Designing a minibinder against a nuclear transport factor 2 family protein

A tryptophan is the most distinctive residue at this site, offering both a broad ring to pack against and an NH for hydrogen bonding. It belongs to a nuclear transport factor 2 family protein from Nocardioidaceae, and the sequence used may be just one domain. Every structure here is a computer model, and every verdict on binding is calculated from the modelled interface rather than measured.

The target sequence is: MYAYARGTDRCQADLVRDAYHPDAWDDHGNFSGGREHVVETIMSRGATAPVSMHHLGNVLIELLGDTAHVETYFVAHQVLERDGRSFTRMRAGRYLDLFERRDGRWRIAHRRVVDDWSRLDEVVATAPSVTDDCARSTRGTDDPSFALSDFTHVFRPTTPHPQESP

The starting binder, 69 residues long, is: SRVKQIARDVIEIMSVEGVEGYLFFPDKGTNRATLILLDKNDNTLLTAALRLEEPVDEPPFKKRLSDPD

Backbone model:
């Protein structure tokens, strides 16, 4: 679940792909396809949207040996550009997933997305806000989160003077 | 053990490797459990409701996901 959301938000094709079995089917409503079609569609849409954030909520899991039925609530926020103007899109929905364990690995075998509701709001330019100096997210590996998983760099002395600059 | 297998299965389904948490079994012979995931400060990140195919025939308990035994 979380690997799919991070992969989608950070444009990590391998994270999205690895969430699915090779023969999986995803019914997103506005598109449907196998694993590679899902990956291609998400990466193509992700390349043009400056902001994407999936928030996963309630998770219900029915574990049935080597199969599981999983319902995950989500809220997704994206920024879209239309006609030189910016919009925030919010989608609230659920992932209805069939997970299968194959060769010791759990992945999505089938997904159906249920759309509960959505909004599209224009981004209004305002005076500087309390968030203006905050670190900004990126759609790729430049996002600050990619440094977070290496706490050894936090506690090890780093060389402040590289021997040769780039 | 079966409890460790349940924990591994749920961790993998949720993609939450390295996250601390508990499996809680409220009653003897229940097919229901609660997964509680924690951040590094022991604040609750997420809960998940589990339904199992077969009951766990043990007294009520909770078990940390990282516990080897």
């Amino acid at each position: 679940m979380y690997a799919y959301a991070r992969g989608t938000d950070r444009c990590q094709a391998d994270l999205v792909r690895d969430a699915y079995h090779p023969d999986a089917w995803d019914d997103h409503g506005n598109f449907s396809g196998g694993r590679e079609h899902v990956v291609e569609t998400i990466m193509s849409r992700g390349a043009t949207a400056p902001v994407s954030m999936h928030h996963l909520g309630n998770v219900l899991i029915e574990l049935l040996g080597d199969t599981a039925h999983v319902e995950t609530y989500f809220v997704a926020h994206q920024v879209l550009e239309r006609d030189g103007r910016s919009f925030t899109r919010m989608r609230a929905g659920r992932y209805l997933d069939l997970f299968e364990r194959r060769d010791g690995r759990w992945r999505i075998a089938h997904r159906r997305v249920v759309d509960d509701w959505s909004r599209l709001d224009e981004v209004v330019a305002t005076a500087p806000s309390v968030t203006d100096d905050c670190a900004r997210s990126t759609r790729g590996t430049d996002d600050p989160s990619f440094a977070l998983s290496d706490f050894t760099h936090v506690f090890r002395p780093t060389t402040p003077h590289p021997q040769e600059s780039p | 053990s079966r409890v460790k297998q349940i924990a591994r299965d749920v961790i993998e389904i949720m993609s939450v490797e390295g996250v601390e948490g508990y499996l809680f079994f409220p009653d003897k012979g229940t097919n229901r459990a609660t997964l509680i995931l924690l951040d590094k400060n022991d604040n609750t990140l997420l809960t998940a409701a589990l339904r199992l195919e077969e009951p766990v025939d043990e007294p009520p308990f909770k078990k940390r996901l990282s516990d080897p035994d």

The binder's first helix lies against that tryptophan, target W106, and leads into a loop beside target M1, Y2 and A3. The binder's third strand pairs with the target strand running from V59 to L64. Each round modifies the best design so far and is compared with it.

Round 1 tries I13R, and predicted affinity falls sharply. Binder I13, in the first helix, packs against target F99 and W106 and shares a backbone hydrogen bond with target M1. The variant has no reliable pose, plausibly because a long, charged arginine suits this nonpolar spot poorly.

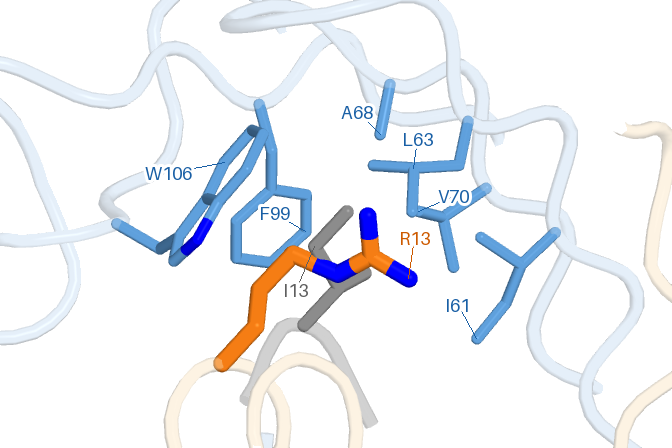
I13R near target I61, F99 and W106, with the old side chain in gray, the new one in orange and target residues in blue. These views use one predicted model apiece and draw its polar contacts as dashes; only those that persist from model to model count as bonds in the text.

Round 2, E12Y, is computed to be very unfavorable. The neighboring helix residue, binder E12, rests on target R105 and W106, forming a salt bridge with the first and a hydrogen bond to the backbone of the second. Tyrosine is bulkier and lacks the negative charge, which may be why the complex cannot be modelled with confidence.

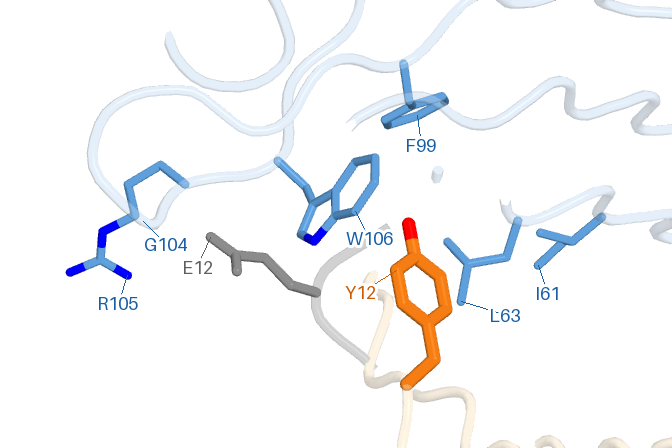
E12Y overlaid on the earlier pose, near target G104, R105 and W106.

Round 3 tests E12P, and the predicted effect is strongly negative. Again no dependable pose emerges. Proline removes the same carboxylate and, lacking a backbone NH, may also distort the helix.

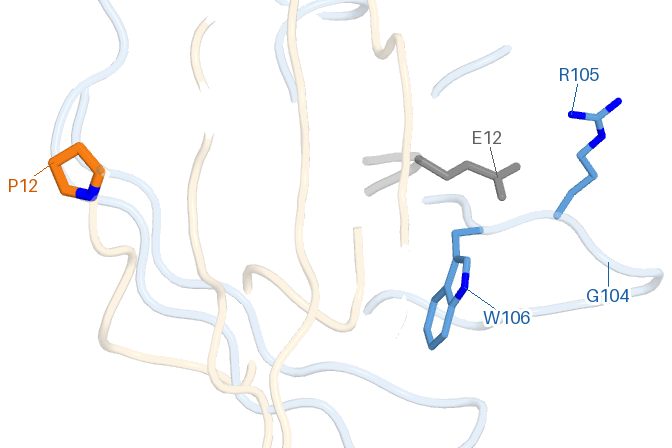
E12P overlaid on the earlier pose, beside target G104, R105 and W106.

Round 4 combines M14S, V16Q and L50R, which together are predicted to diminish binding greatly. Binder M14 in the helix and L50 in the strand both lean on target I61, while V16 in the loop touches target Y2. All three substitutions put polar groups in place of nonpolar ones, a likely problem on this surface, but the variant's placement is uncertain and none can be blamed individually.

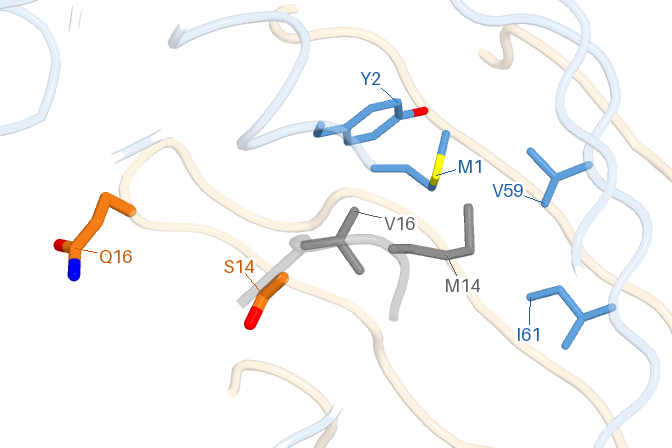
M14S and V16Q overlaid on the earlier pose, with target M1, Y2, V59 and I61.

With V10P in round 5, predicted affinity drops steeply. Binder V10 only grazes target I61, so losing that contact seems too little to explain the lack of a credible pose. More likely, proline disrupts the helix that presents binder D9, E12 and I13.

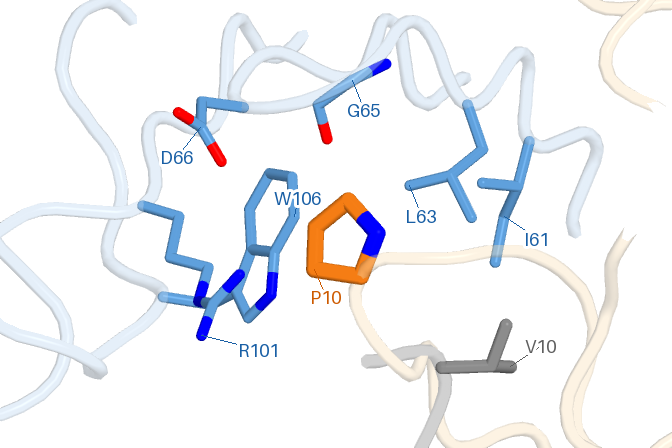
V10P overlaid on the earlier pose, near target I61, L63 and W106.

Round 6 brings S15I, L46M and A49Y, and the predicted effect is positive. In the binder loop, I15 gives up serine's hydrogen bond to the backbone of target M1 and only brushes target Y2 and A3. On the binder strand, position 46 shifts from target Y2 to V59, while Y49 keeps the backbone hydrogen bonds to target V59 and I61 and adds packing on L60.

The surroundings adjust too. Binder V10 settles onto target I61, binder M14 moves from I61 to Y2, and binder D9 and A48 lose their packing on target L63 and V59, respectively. This round cannot separate the three substitutions, and all carry forward in the new best design so far.

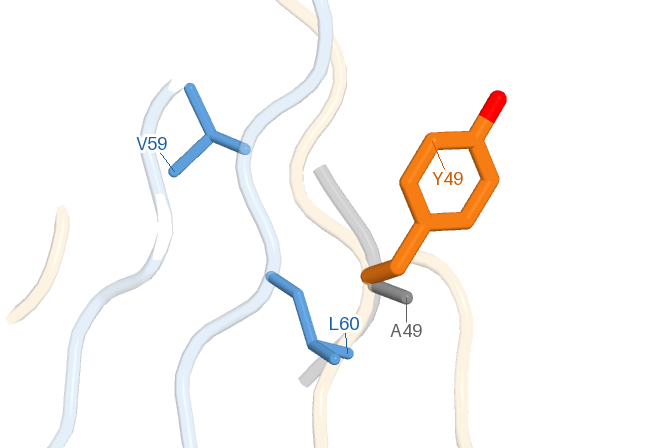
A49Y beside target V59 and L60.

Round 7, Y49V, leaves predicted affinity essentially unchanged. Valine makes the same backbone bonds and still touches target L60, suggesting that the aromatic ring is dispensable. The best design so far keeps Y49.

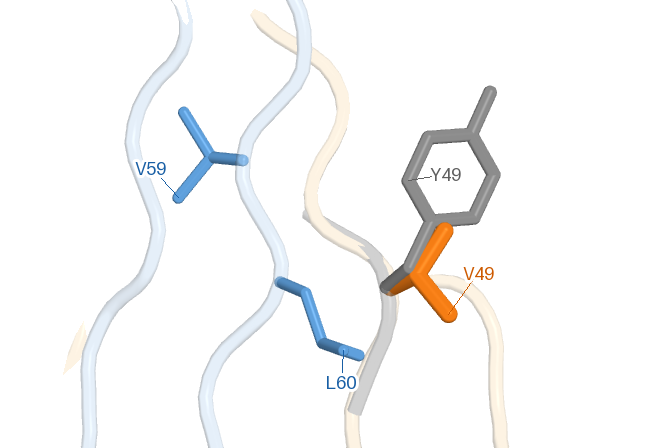
Y49V beside target V59 and L60.

Round 8 introduces Q5E, D9F and E53V, a set computed to be highly unfavorable. Binder Q5 hardly reaches target R101, but D9 now forms a salt bridge with it and hydrogen bonds to target W106. Binder E53, just past the strand, packs on target L64 and bonds to the backbone of G65. Phenylalanine and valine side chains cannot make those polar links, a possible cause, although the variant gives no trustworthy pose to check.

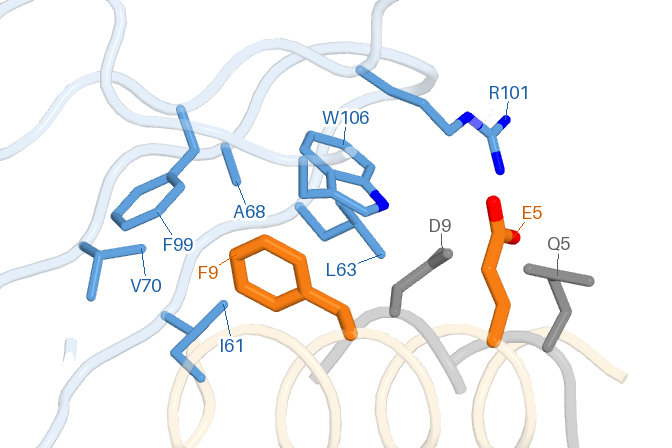
D9F and Q5E near target L63, F99, R101 and W106.

For I13P, E17R and Y49F in round 9, the predicted effect is heavily negative. The binder can no longer be placed confidently. Proline threatens both the helix and the packing of binder I13 on target F99 and W106, while E17R reverses the charge of a loop residue paired with target R156. Y49F removes only a hydroxyl and looks the mildest, but is not tested alone.

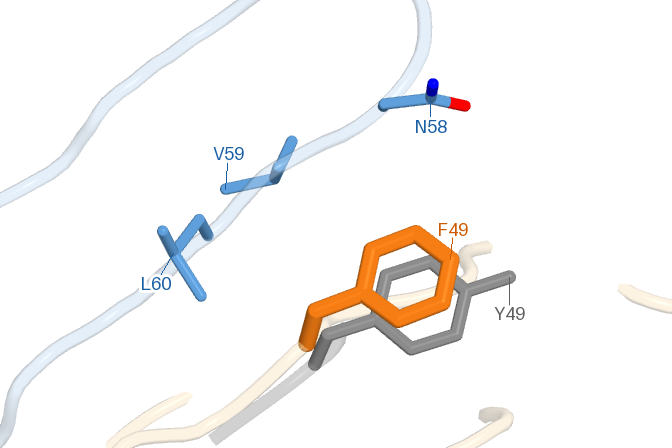
Y49F near target N58, V59 and L60.

Round 10 makes I6P, D9S and R51K, and predicted affinity plunges. Binder I6 had packed on target L63, D9 had engaged target R101 and W106, and R51 had lain against target E62 within the strand pairing. Lysine preserves the charge, so the helix proline and the lost aspartate are likelier suspects, though no convincing pose is available to settle it.

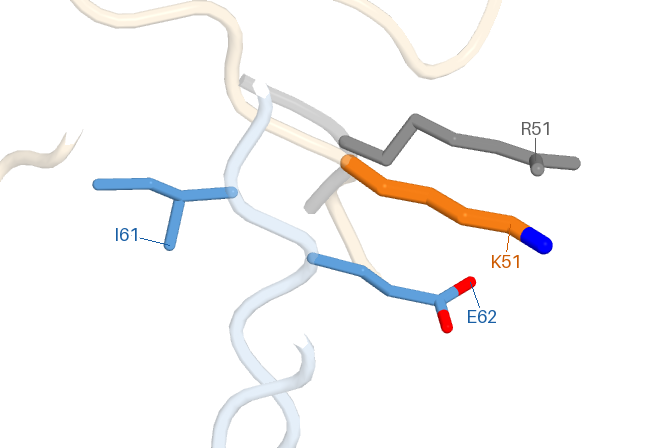
R51K overlaid on the earlier pose, beside target I61 and E62.

Round 11, E12D, is predicted to boost binding. By this stage, binder E12 makes its salt bridge with target R107. Aspartate keeps that bridge, the packing on target W106 and the hydrogen bond to its backbone, but stops packing on R105. Binder M46 also gains contact with target Y2. The shorter side chain may hold the same charge in place with less flexibility to lose, which fits the poor predictions for uncharged tyrosine and proline. D12 is carried forward.

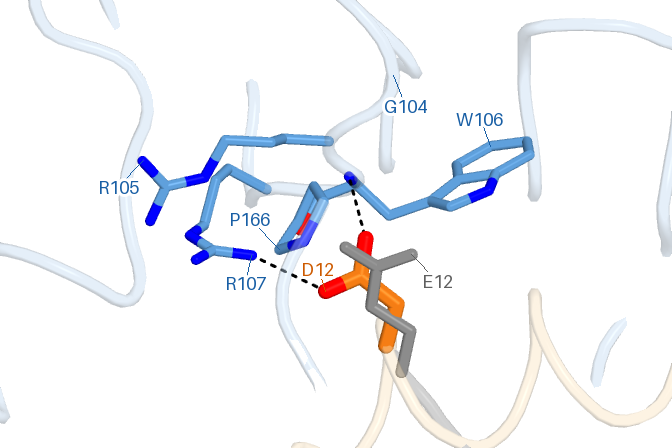
E12D beside target R105, W106 and R107.

In round 12, L45V lowers predicted affinity. Binder L45, on the third strand, makes only glancing contact with target Y2, and valine makes no consistent target contact. So small a loss explains little, and the cause could lie in the binder's own packing.

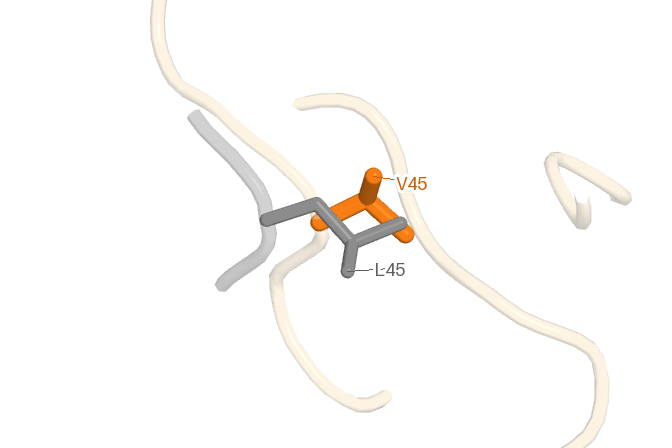
L45V, with no target residue close enough to be drawn.

Round 13 tries E53W, which is computed to be markedly unfavorable. Tryptophan still packs on target L64, and its backbone now bonds with target L63. However, the hydrogen bond to the backbone of target G65 disappears, as does the contact between binder M46 and target Y2. A large ring seems a poor exchange for a polar link at this end of the strand.

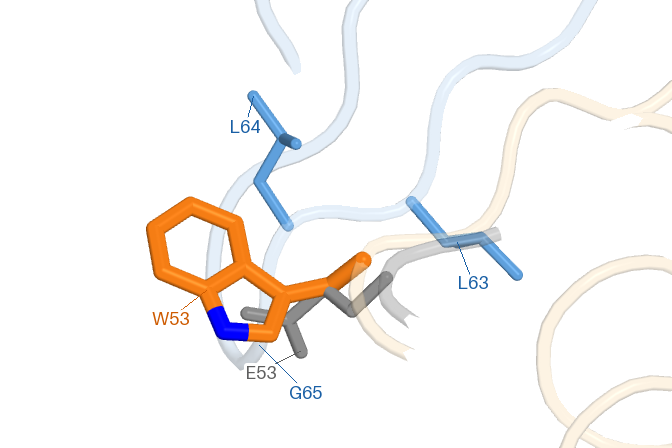
E53W near target L63, L64 and G65.

With Y49S in round 14, predicted affinity rises. Serine keeps the backbone bonds to target V59 and I61 and the contact with L60, just as valine did, so the contacts do not explain its advantage. The position evidently needs no large side chain. S49 joins the best design so far.

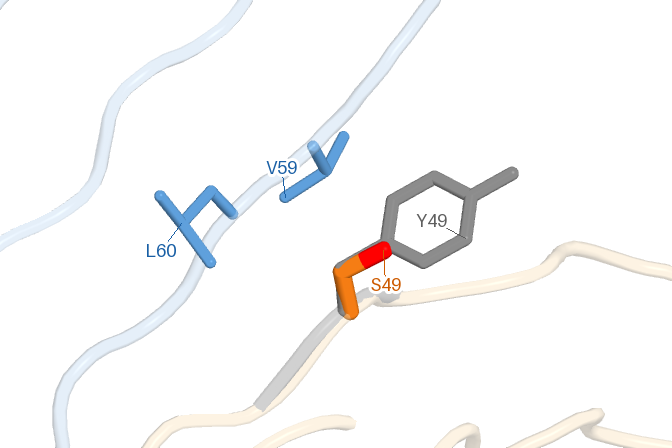
Y49S beside target V59 and L60.

The predicted effect of I6V in round 15 is neutral. Both side chains pack against target L63 from the helix, so isoleucine's extra carbon appears to add little. Binder I6 stays.

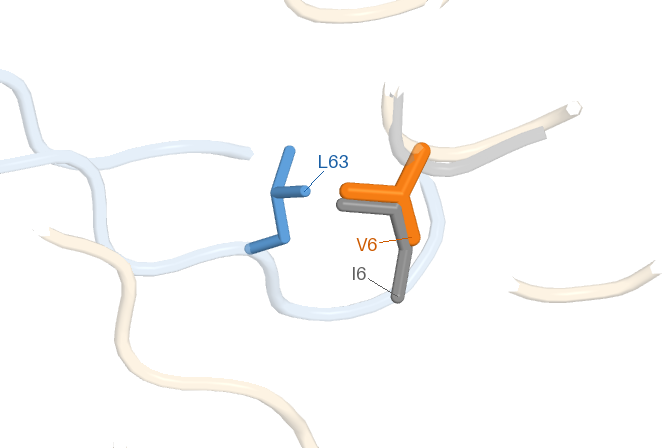
I6V beside target L63.

Round 16, L52Y, is predicted to diminish binding. Leucine and tyrosine alike only skim target L63 from the loop after the binder strand. The larger ring gains nothing there, and the contacts leave the decline unexplained.

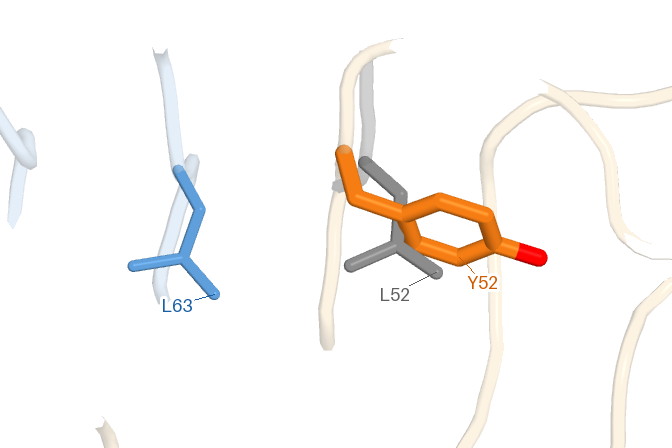
L52Y beside target L63.

Round 17 groups D9W, E17L and R51N, and the predicted effect is severely negative. Binder W9 packs against target L63, R101 and W106, but loses aspartate's hydrogen bond to W106. Binder L17 touches target V154, as the glutamate did. Binder N51 retains the backbone pairing and the contact with target E62 but no longer reaches L60, and binder V16 slips off target Y2. The added packing does not make up for the rest, though the cost cannot be assigned to one substitution.

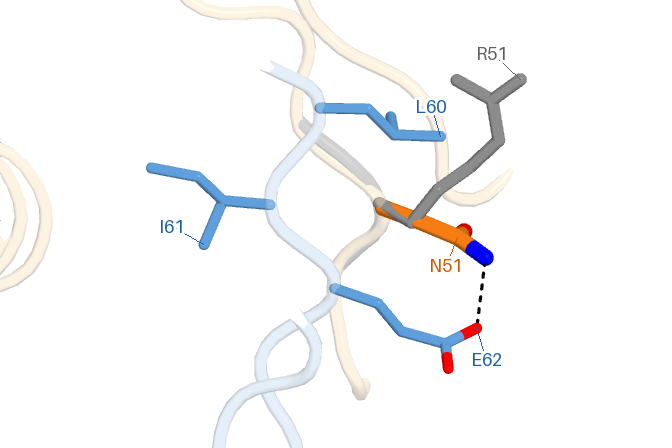
R51N beside target L60, I61 and E62.

Round 18 is the reversion I15S, and it is computed to be favorable. Where isoleucine simply rested on target A3, serine hydrogen bonds to the backbone of target M1, Y2 and A3. Binder I13 also gains packing on target V70, while binder L50 loses contact with target I61. Exposed backbone seems better served by a small hydroxyl group, which suggests that round 6 improved despite S15I. The serine is kept.

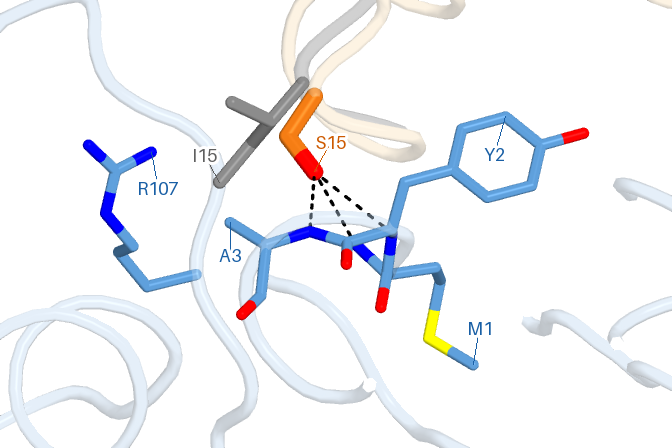
I15S near target M1, Y2, A3 and R107.

This is the best design overall. It differs from the start by E12D, L46M and A49S, has a confidently modelled interface, and is predicted to bind much better.

Its sequence is: SRVKQIARDVIDIMSVEGVEGYLFFPDKGTNRATLILLDKNDNTLMTASLRLEEPVDEPPFKKRLSDPD

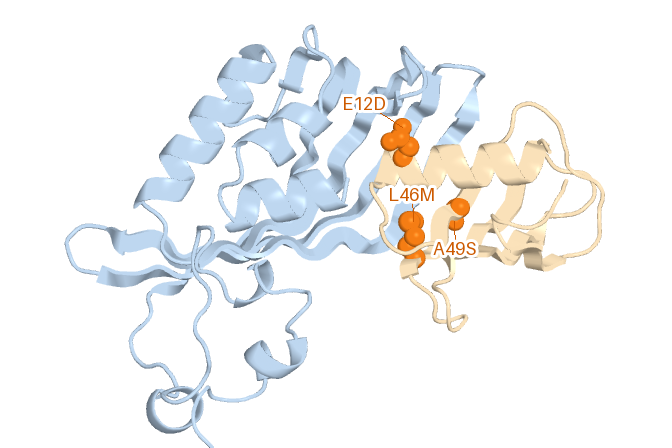
The whole final complex, with the target in pale blue, the binder in pale orange and side chains that differ from the start as orange spheres.

For this target, the predictions favor an intact helix with a nonpolar anchor and acidic neighbors. Binder I13 sits against target I61, V70, F99 and W106, supported by V10 and by isoleucine or valine at position 6. Binder D9 and D12 hydrogen bond to target W106 and pair with target R101 and R107, respectively. The evidence is direct for aspartate at 12, whereas position 9 changes only alongside others.

At the target's N terminus, the models favor serine at binder position 15 for backbone hydrogen bonds, with nonpolar M14, V16 and M46 around target Y2. Along the target strand, they favor backbone pairing through binder positions 49 and 51, with serine preferred at 49, R51 lying over target L60 and E62, and E53 reaching the backbone of target G65. They argue against proline in the helix, arginine at 13, shortening binder L45, and large aromatic side chains at 12, 52 or 53.